A binder for this HicA-family addiction module toxin from Cysteiniphilum faced a mixed surface. Lysine and arginine side chains lay among histidines, threonines and small hydrophobic patches on a set of strands and an adjoining helix, so a helical minibinder had to accommodate charged, polar and oily groups close together.

Target sequence: MITMPVSAKFVLNELLKNGWQLARVTGSHHILKKNDITIALPVHGSKDLKLGLLKDIEKKSKIKFKK

Starting binder: SLIERALREFERLVRRYGGSHIDIVTAAALIIARLEDRLGASEEIIEAGDALIDEAAEKGYSLEEVKEALRRFIRRFQ

All structures and outcomes here are predictions from a structural model, plausible but never checked by experiment.

At the start, the binder's second helix lay across the target's strands, its first helix met target L53 and D56, and its third reached target R24 and T26. Each trial made replacements in the template, meaning the best design so far.

## Trial 1: Two aromatic replacements

Y17H+A29W was predicted to be very harmful. In the template, binder Y17 on helix 1 rested against target L53 and D56, and binder A29 on helix 2 against target H29. The variant could not be placed reliably, so its contacts were unknown. Tryptophan may have been too bulky for alanine's space, or histidine a poor substitute for the larger tyrosine ring.

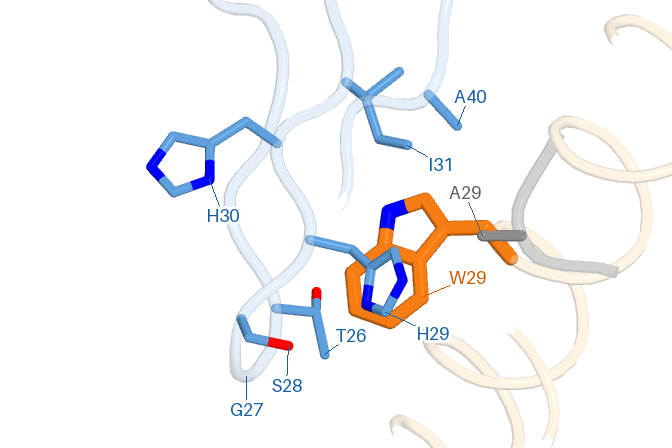
A29W is shown with the old side chain gray, the new one orange, and target residues, including H29, I31 and A40, blue. The close-ups each come from a single predicted structure, whose polar contacts are dashed; a bond that most other predictions lack is treated as absent in the text.

## Trial 2: Charges on helix 1

For L13E+R16H, the predicted effect was strongly negative. Binder R16 had formed a salt bridge with target D56, which histidine only grazed. The binder's new E13 paired with target K60 but also sat near the like-charged target D56. That aspartate had thus exchanged a positive partner for a negative neighbour, a plausible source of the penalty.

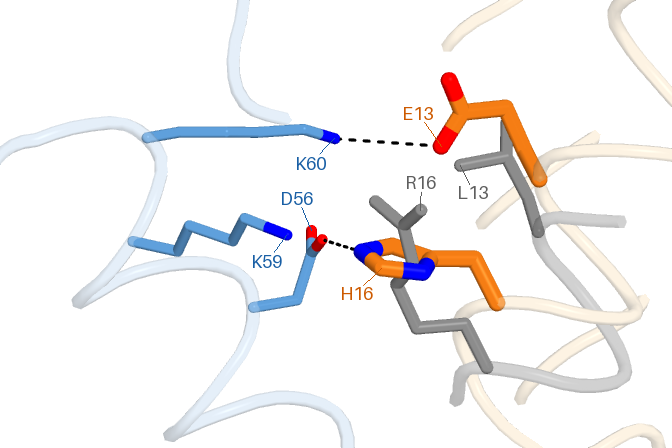
L13E+R16H appears beside target D56, K59 and K60.

## Trial 3: The start of helix 2

D23H+V25T had a large negative predicted effect. Binder H23 kept the contact with target K50 and added target L53, but gave up a negative charge beside the lysine. Binder V25 had leaned on target H29, whereas the more polar threonine hardly reached it. Either loss could have mattered.

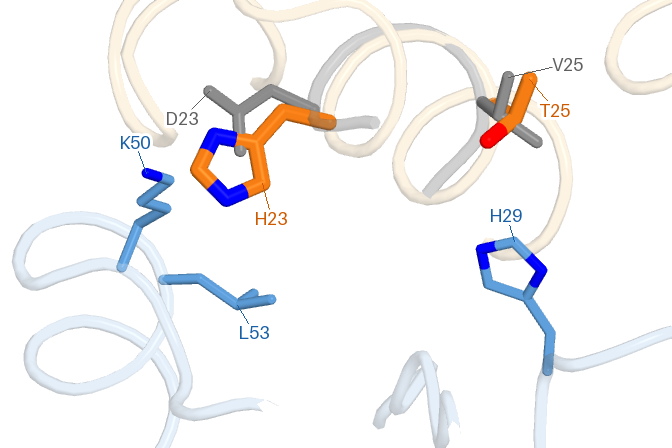
D23H+V25T is drawn with target H29, K50 and L53.

## Trial 4: Shorter side chains

The prediction for A33G+E36D was strongly negative. On helix 2, binder A33 had touched target I31, and binder E36 had formed a salt bridge with target R24. Afterwards the binder sat differently, with a backbone hydrogen bond between its G33 and target R24, and its D36 just brushing target T26. Shortening probably removed useful supports, and glycine may also have loosened the helix.

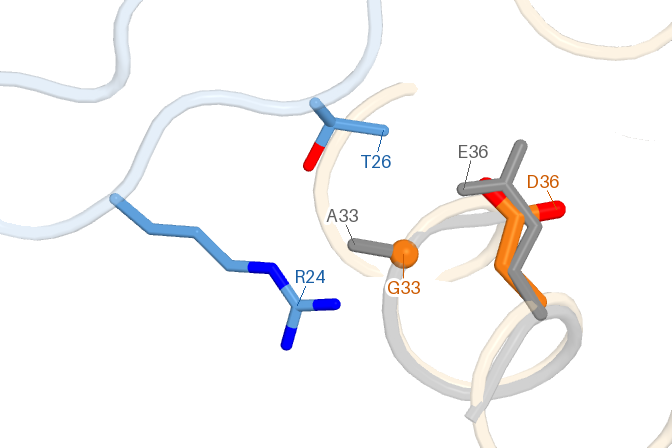
A33G+E36D is shown near target R24 and T26, with the old binder laid onto the new pose.

## Trial 5: Acids near a loop

S20D+D23E was predicted to be helpful. Binder S20, in the loop before helix 2, had scarcely met target K50; aspartate lay against it and formed a salt bridge. Binder E23 stayed in contact with the same lysine, and binder T26 gained a backbone hydrogen bond to target H29. The added charge pair was a likely explanation, although neither replacement was tested alone. Both entered the template.

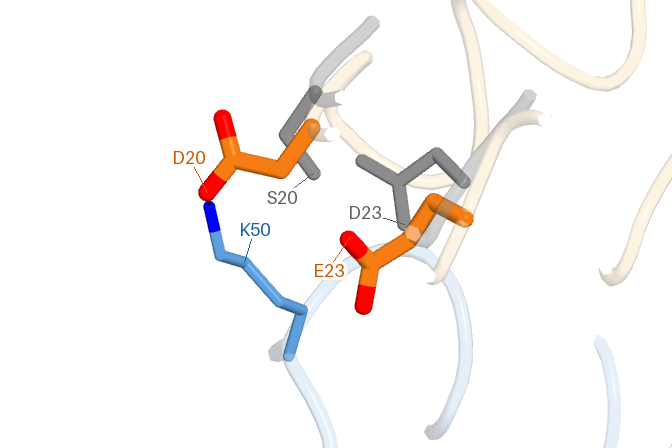
S20D+D23E appears with target K50.

## Trial 6: Glutamates along helix 2

L30E+D37E was predicted to be harmless but no improvement, and the template stayed. Binder L30 had covered target T38, I39 and A40. Glutamate retained only the first, pairing with target K60 while approaching the like-charged target D56. Binder E37 preserved the salt bridge to target K33. Elsewhere, binder D54 gained hydrogen bonds and binder A33 lost target I31, so gains and losses may have cancelled.

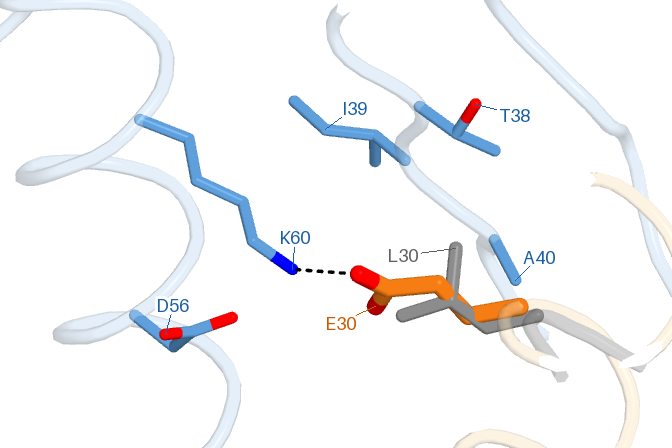
L30E is shown among target T38, I39, A40, D56 and K60.

## Trial 7: Across three helices

Y17I+I22Y+I46E came out as very harmful in the prediction. Binder I17 held target L53 but lost target D56. Binder Y22 hydrogen-bonded to target K47, abandoning isoleucine's contacts with target P42 and H44. On helix 3, binder E46 touched target R24 without the earlier backbone hydrogen bond. The new contacts apparently did not repay these scattered losses.

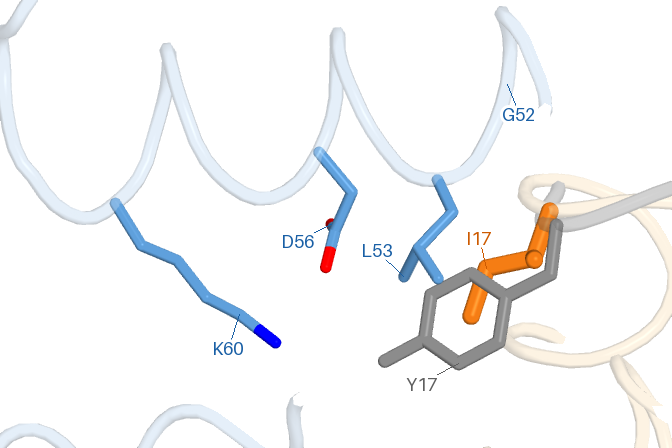
Y17I is drawn with target G52, L53, D56 and K60.

## Trial 8: Larger hydrophobic groups

The predicted effect of L30F+G49V was negative. Binder F30 touched target T38 and K60, giving up leucine's contacts with target I39 and A40. Binder V49 on helix 3, like the glycine before it, only skimmed the target. The rigid ring may have fitted the strands less well than branched leucine.

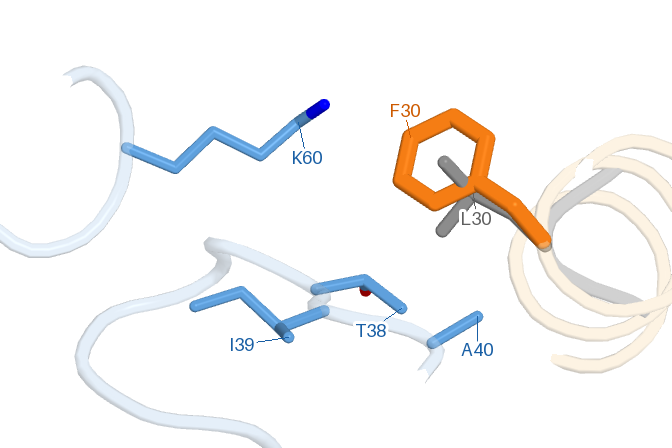
L30F appears beside target T38, I39, A40 and K60.

## Trial 9: Glycine and histidine

E23G+A33H was predicted to be harmful. Glycine removed binder E23's contact with target K50. Binder H33 kept alanine's contact with target I31 and added a hydrogen bond to target R24, while binder L30 lost target I39. Losing the acid, or putting flexible glycine in a helix, may have outweighed anything histidine offered.

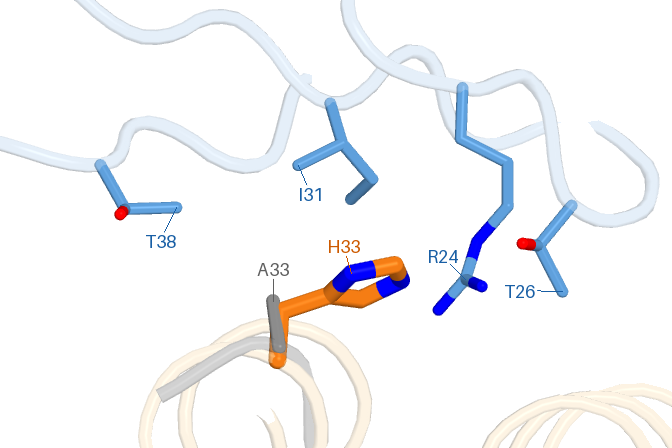
A33H is shown with target R24, T26, I31 and T38.

## Trial 10: A tryptophan and two acids

With Y17W+I22E+E23D, the predicted effect was negative. Binder W17 retained target L53 and D56, hydrogen-bonding to the latter, and binder D23 formed a salt bridge with target K50. However, binder E22 made only glancing contact with target P42 and H44, and binder T26 lost both target L53 and its backbone hydrogen bond to target H29. Helix 2 seemed less well seated.

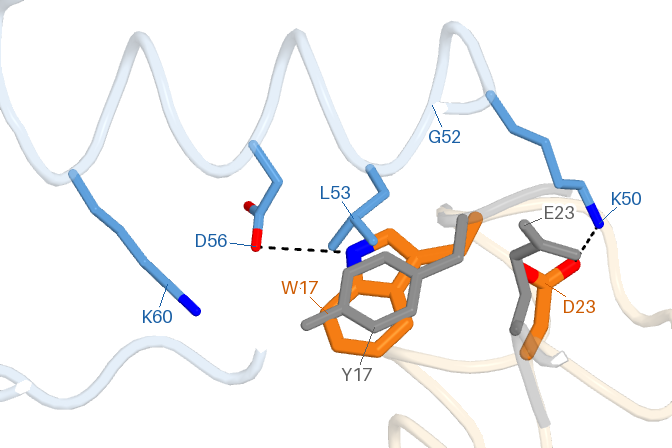
Y17W+E23D is drawn near target K50, L53 and D56.

## Trial 11: Helices 2 and 3

E23H+G49V+I53L was predicted to be very harmful. Helix 3 changed little: binder V49 remained marginal, and binder L53 touched target T26 as isoleucine had. Binder H23 met target K50 and L53, as in trial 3. Both results suggested that extra contact at this position could not substitute for an acid, though neither isolated the histidine.

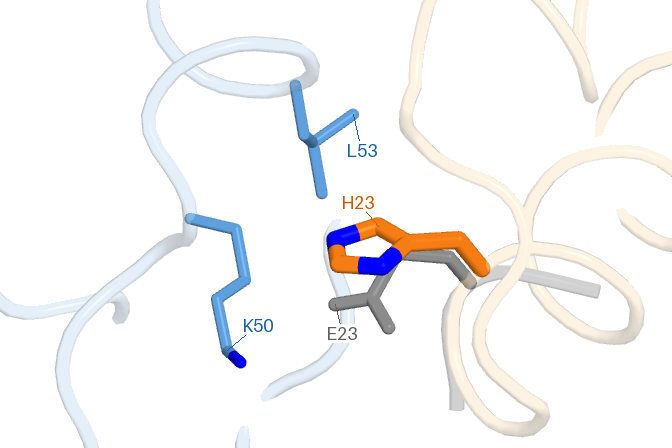
E23H appears with target K50 and L53.

## Trial 12: One smaller, one larger

T26S+E36W had a strongly negative predicted effect. Serine kept binder T26's hydrogen bonds to target H29 but, lacking the methyl group, lost target A40, P42 and L53. Binder W36 lay against target R24 and T26 without glutamate's salt bridge. The cost could have come from the emptied space, the missing charge, or both.

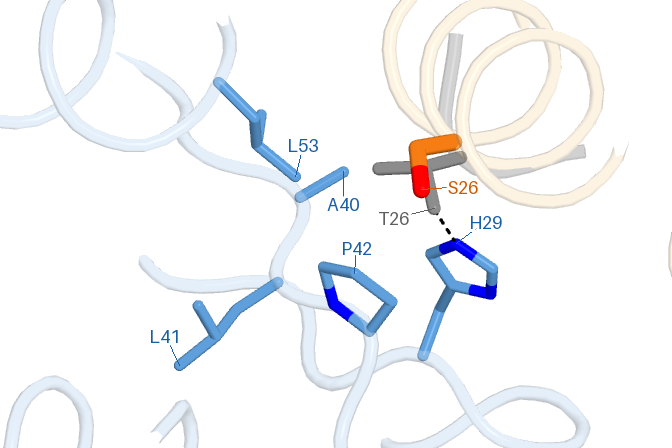
T26S is shown among target H29, A40, P42 and L53.

## Trial 13: Conservative replacements

V25I+E65Q was predicted to be neutral and was not carried forward. Binder I25 rested on target H29 just as valine had, and binder position 65, on helix 4, had no lasting target contact in either form. The interface apparently had room for the extra carbon but little use for it.

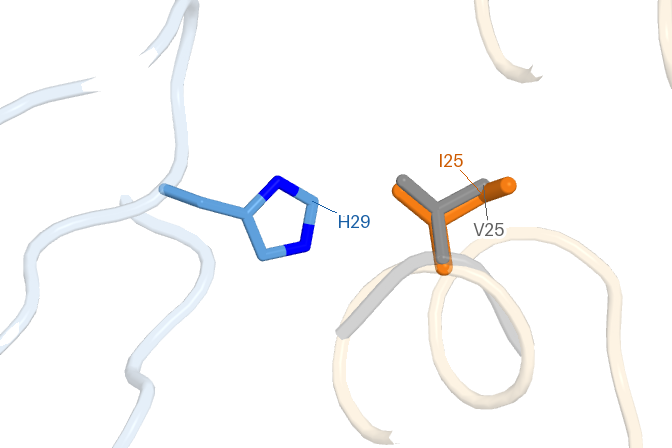
V25I is drawn beside target H29.

## Trial 14: A ring and two charges

For Y17Q+E23G+D37R, the predicted effect was large and negative. The binder shifted to another pose, with its positions 17 and 23 leaving target L53, D56 and K50 for the vicinity of target K60. Binder D37 had paired with target K33, whereas arginine found no stable partner. Reversing a charge opposite a lysine plausibly contributed to the displacement.

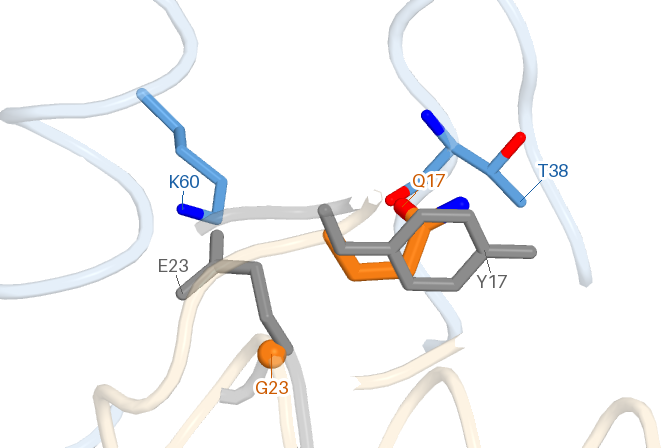
Y17Q+E23G appears near target T38 and K60, with the old binder laid onto the new pose.

## Trial 15: Two tryptophans

Y17W+D50W was predicted to be harmful. Binder W17 again kept tyrosine's partners and hydrogen-bonded to target D56, and again binder T26 lost target L53, hinting that the larger ring disturbed its surroundings. On helix 3, binder W50 still touched target T26 but forfeited aspartate's hydrogen bond to it and the salt bridge with target R24.

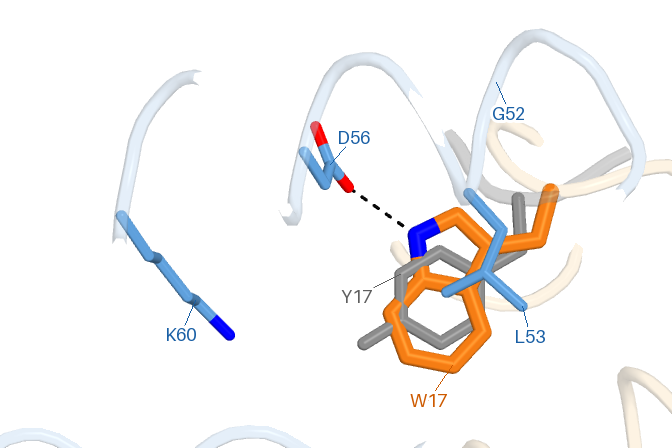
Y17W is shown with target G52, L53, D56 and K60.

## Trial 16: An acid, a valine and a base

The predicted effect of I22D+A33V+D54R was positive. Binder D22 stayed against target P42 and turned isoleucine's nonpolar contact with target H44 into a hydrogen bond. Its shorter reach may have suited this spot better than glutamate's in trial 10. Binder V33 kept target I31, and binder R54 settled against target T26, which aspartate had only grazed. Binder A29 and L30 lost contact with target H29 and I39, respectively. No replacement could be credited alone, and all three joined the template.

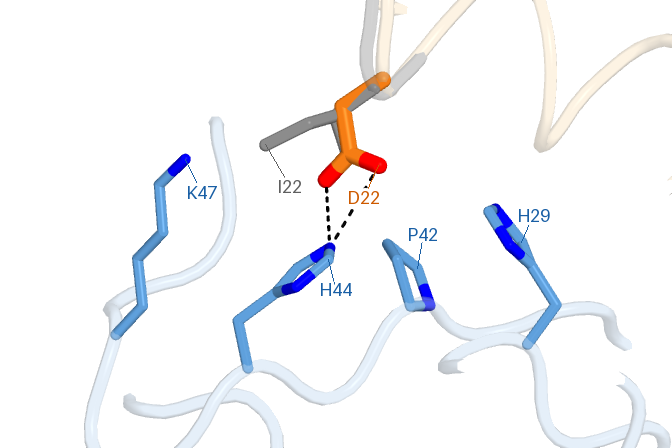
I22D is drawn with target H29, P42, H44 and K47.

## Trial 17: The middle of helix 2

A29R+L30N was predicted to be very harmful. Where binder A29 had made only light contact, arginine spread over target T26, H29, I31 and A40 and approached the like-charged target R24. Binder N30 left target T38 and hydrogen-bonded to the backbone of target A40. Meanwhile binder D22 and V25 lost their contacts, suggesting that added bulk had levered the start of the helix away.

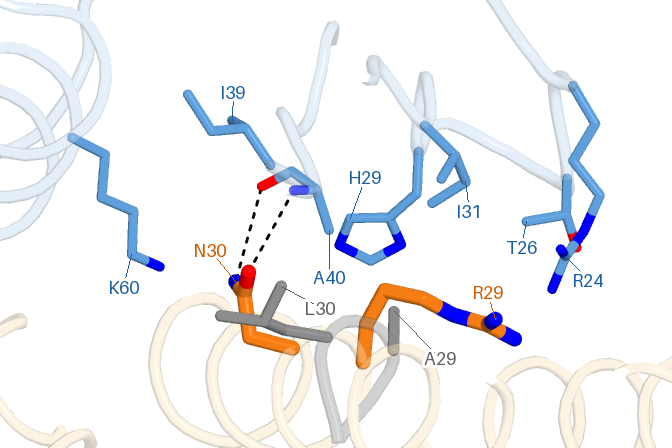
A29R+L30N appears among target R24, T26, H29, I31 and A40.

## Trial 18: Glutamine and glutamate

Y17Q+D50E gave a strongly negative prediction. Binder Q17 reproduced tyrosine's contacts with target L53 and D56, including the hydrogen bond this template made to the latter. Binder E50 kept the salt bridge to target R24 but lost the hydrogen bond to target T26, and binder I46 lost its backbone hydrogen bond to target R24. These modest changes did not fully explain so large an effect.

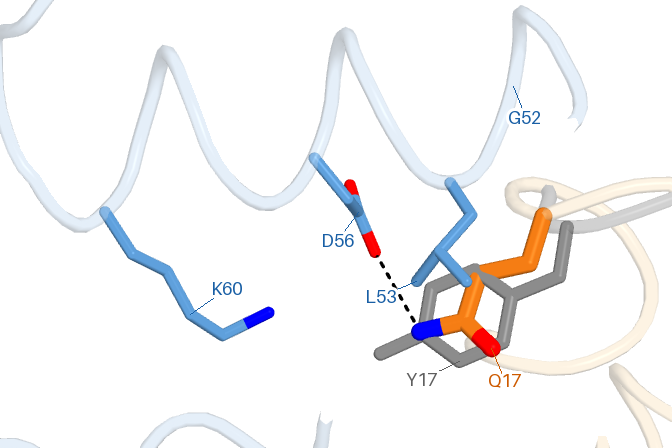
Y17Q is shown beside target G52, L53, D56 and K60.

## What the predictions favored

The best design overall combined S20D+D23E with I22D+A33V+D54R.

Final binder: SLIERALREFERLVRRYGGDHDEIVTAAALIIVRLEDRLGASEEIIEAGDALIREAAEKGYSLEEVKEALRRFIRRFQ

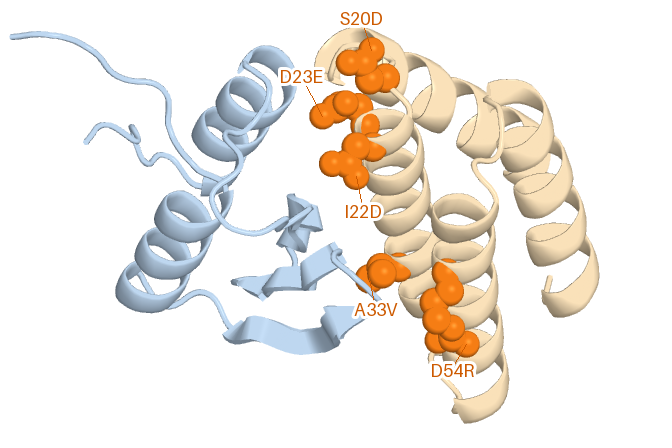
The whole final complex is shown with the target pale blue, the binder pale orange, and side chains that differ from the start as orange spheres.

The predictions favored a compact centre on binder helix 2. Binder T26 supplied both hydrogen bonds to target H29 and close contact with target A40, P42 and L53. Around it, the binder did best with valine or isoleucine at 25, alanine at 29, and a small hydrophobic residue at 33. Position 30 held leucine but tolerated glutamate alongside D37E. On helix 1, binder Y17 covered target L53 and D56, and every variant replacing it fared worse, always in company with other replacements.

Around that centre, the predictions favored complementary polar groups: binder acids at 20 and 23 for target K50, at 36 and 50 for target R24, and at 37 for target K33, with binder R16 for target D56. Length appeared to matter too, since aspartates at binder 22 and 50 made hydrogen bonds, to target H44 and T26, that glutamates did not.

With the caution that replacements were always tested in groups, the predictions argued against bulk at binder 29, histidine or glycine at 23, trimming the threonine at 26, and trading an established salt bridge for a large aromatic contact.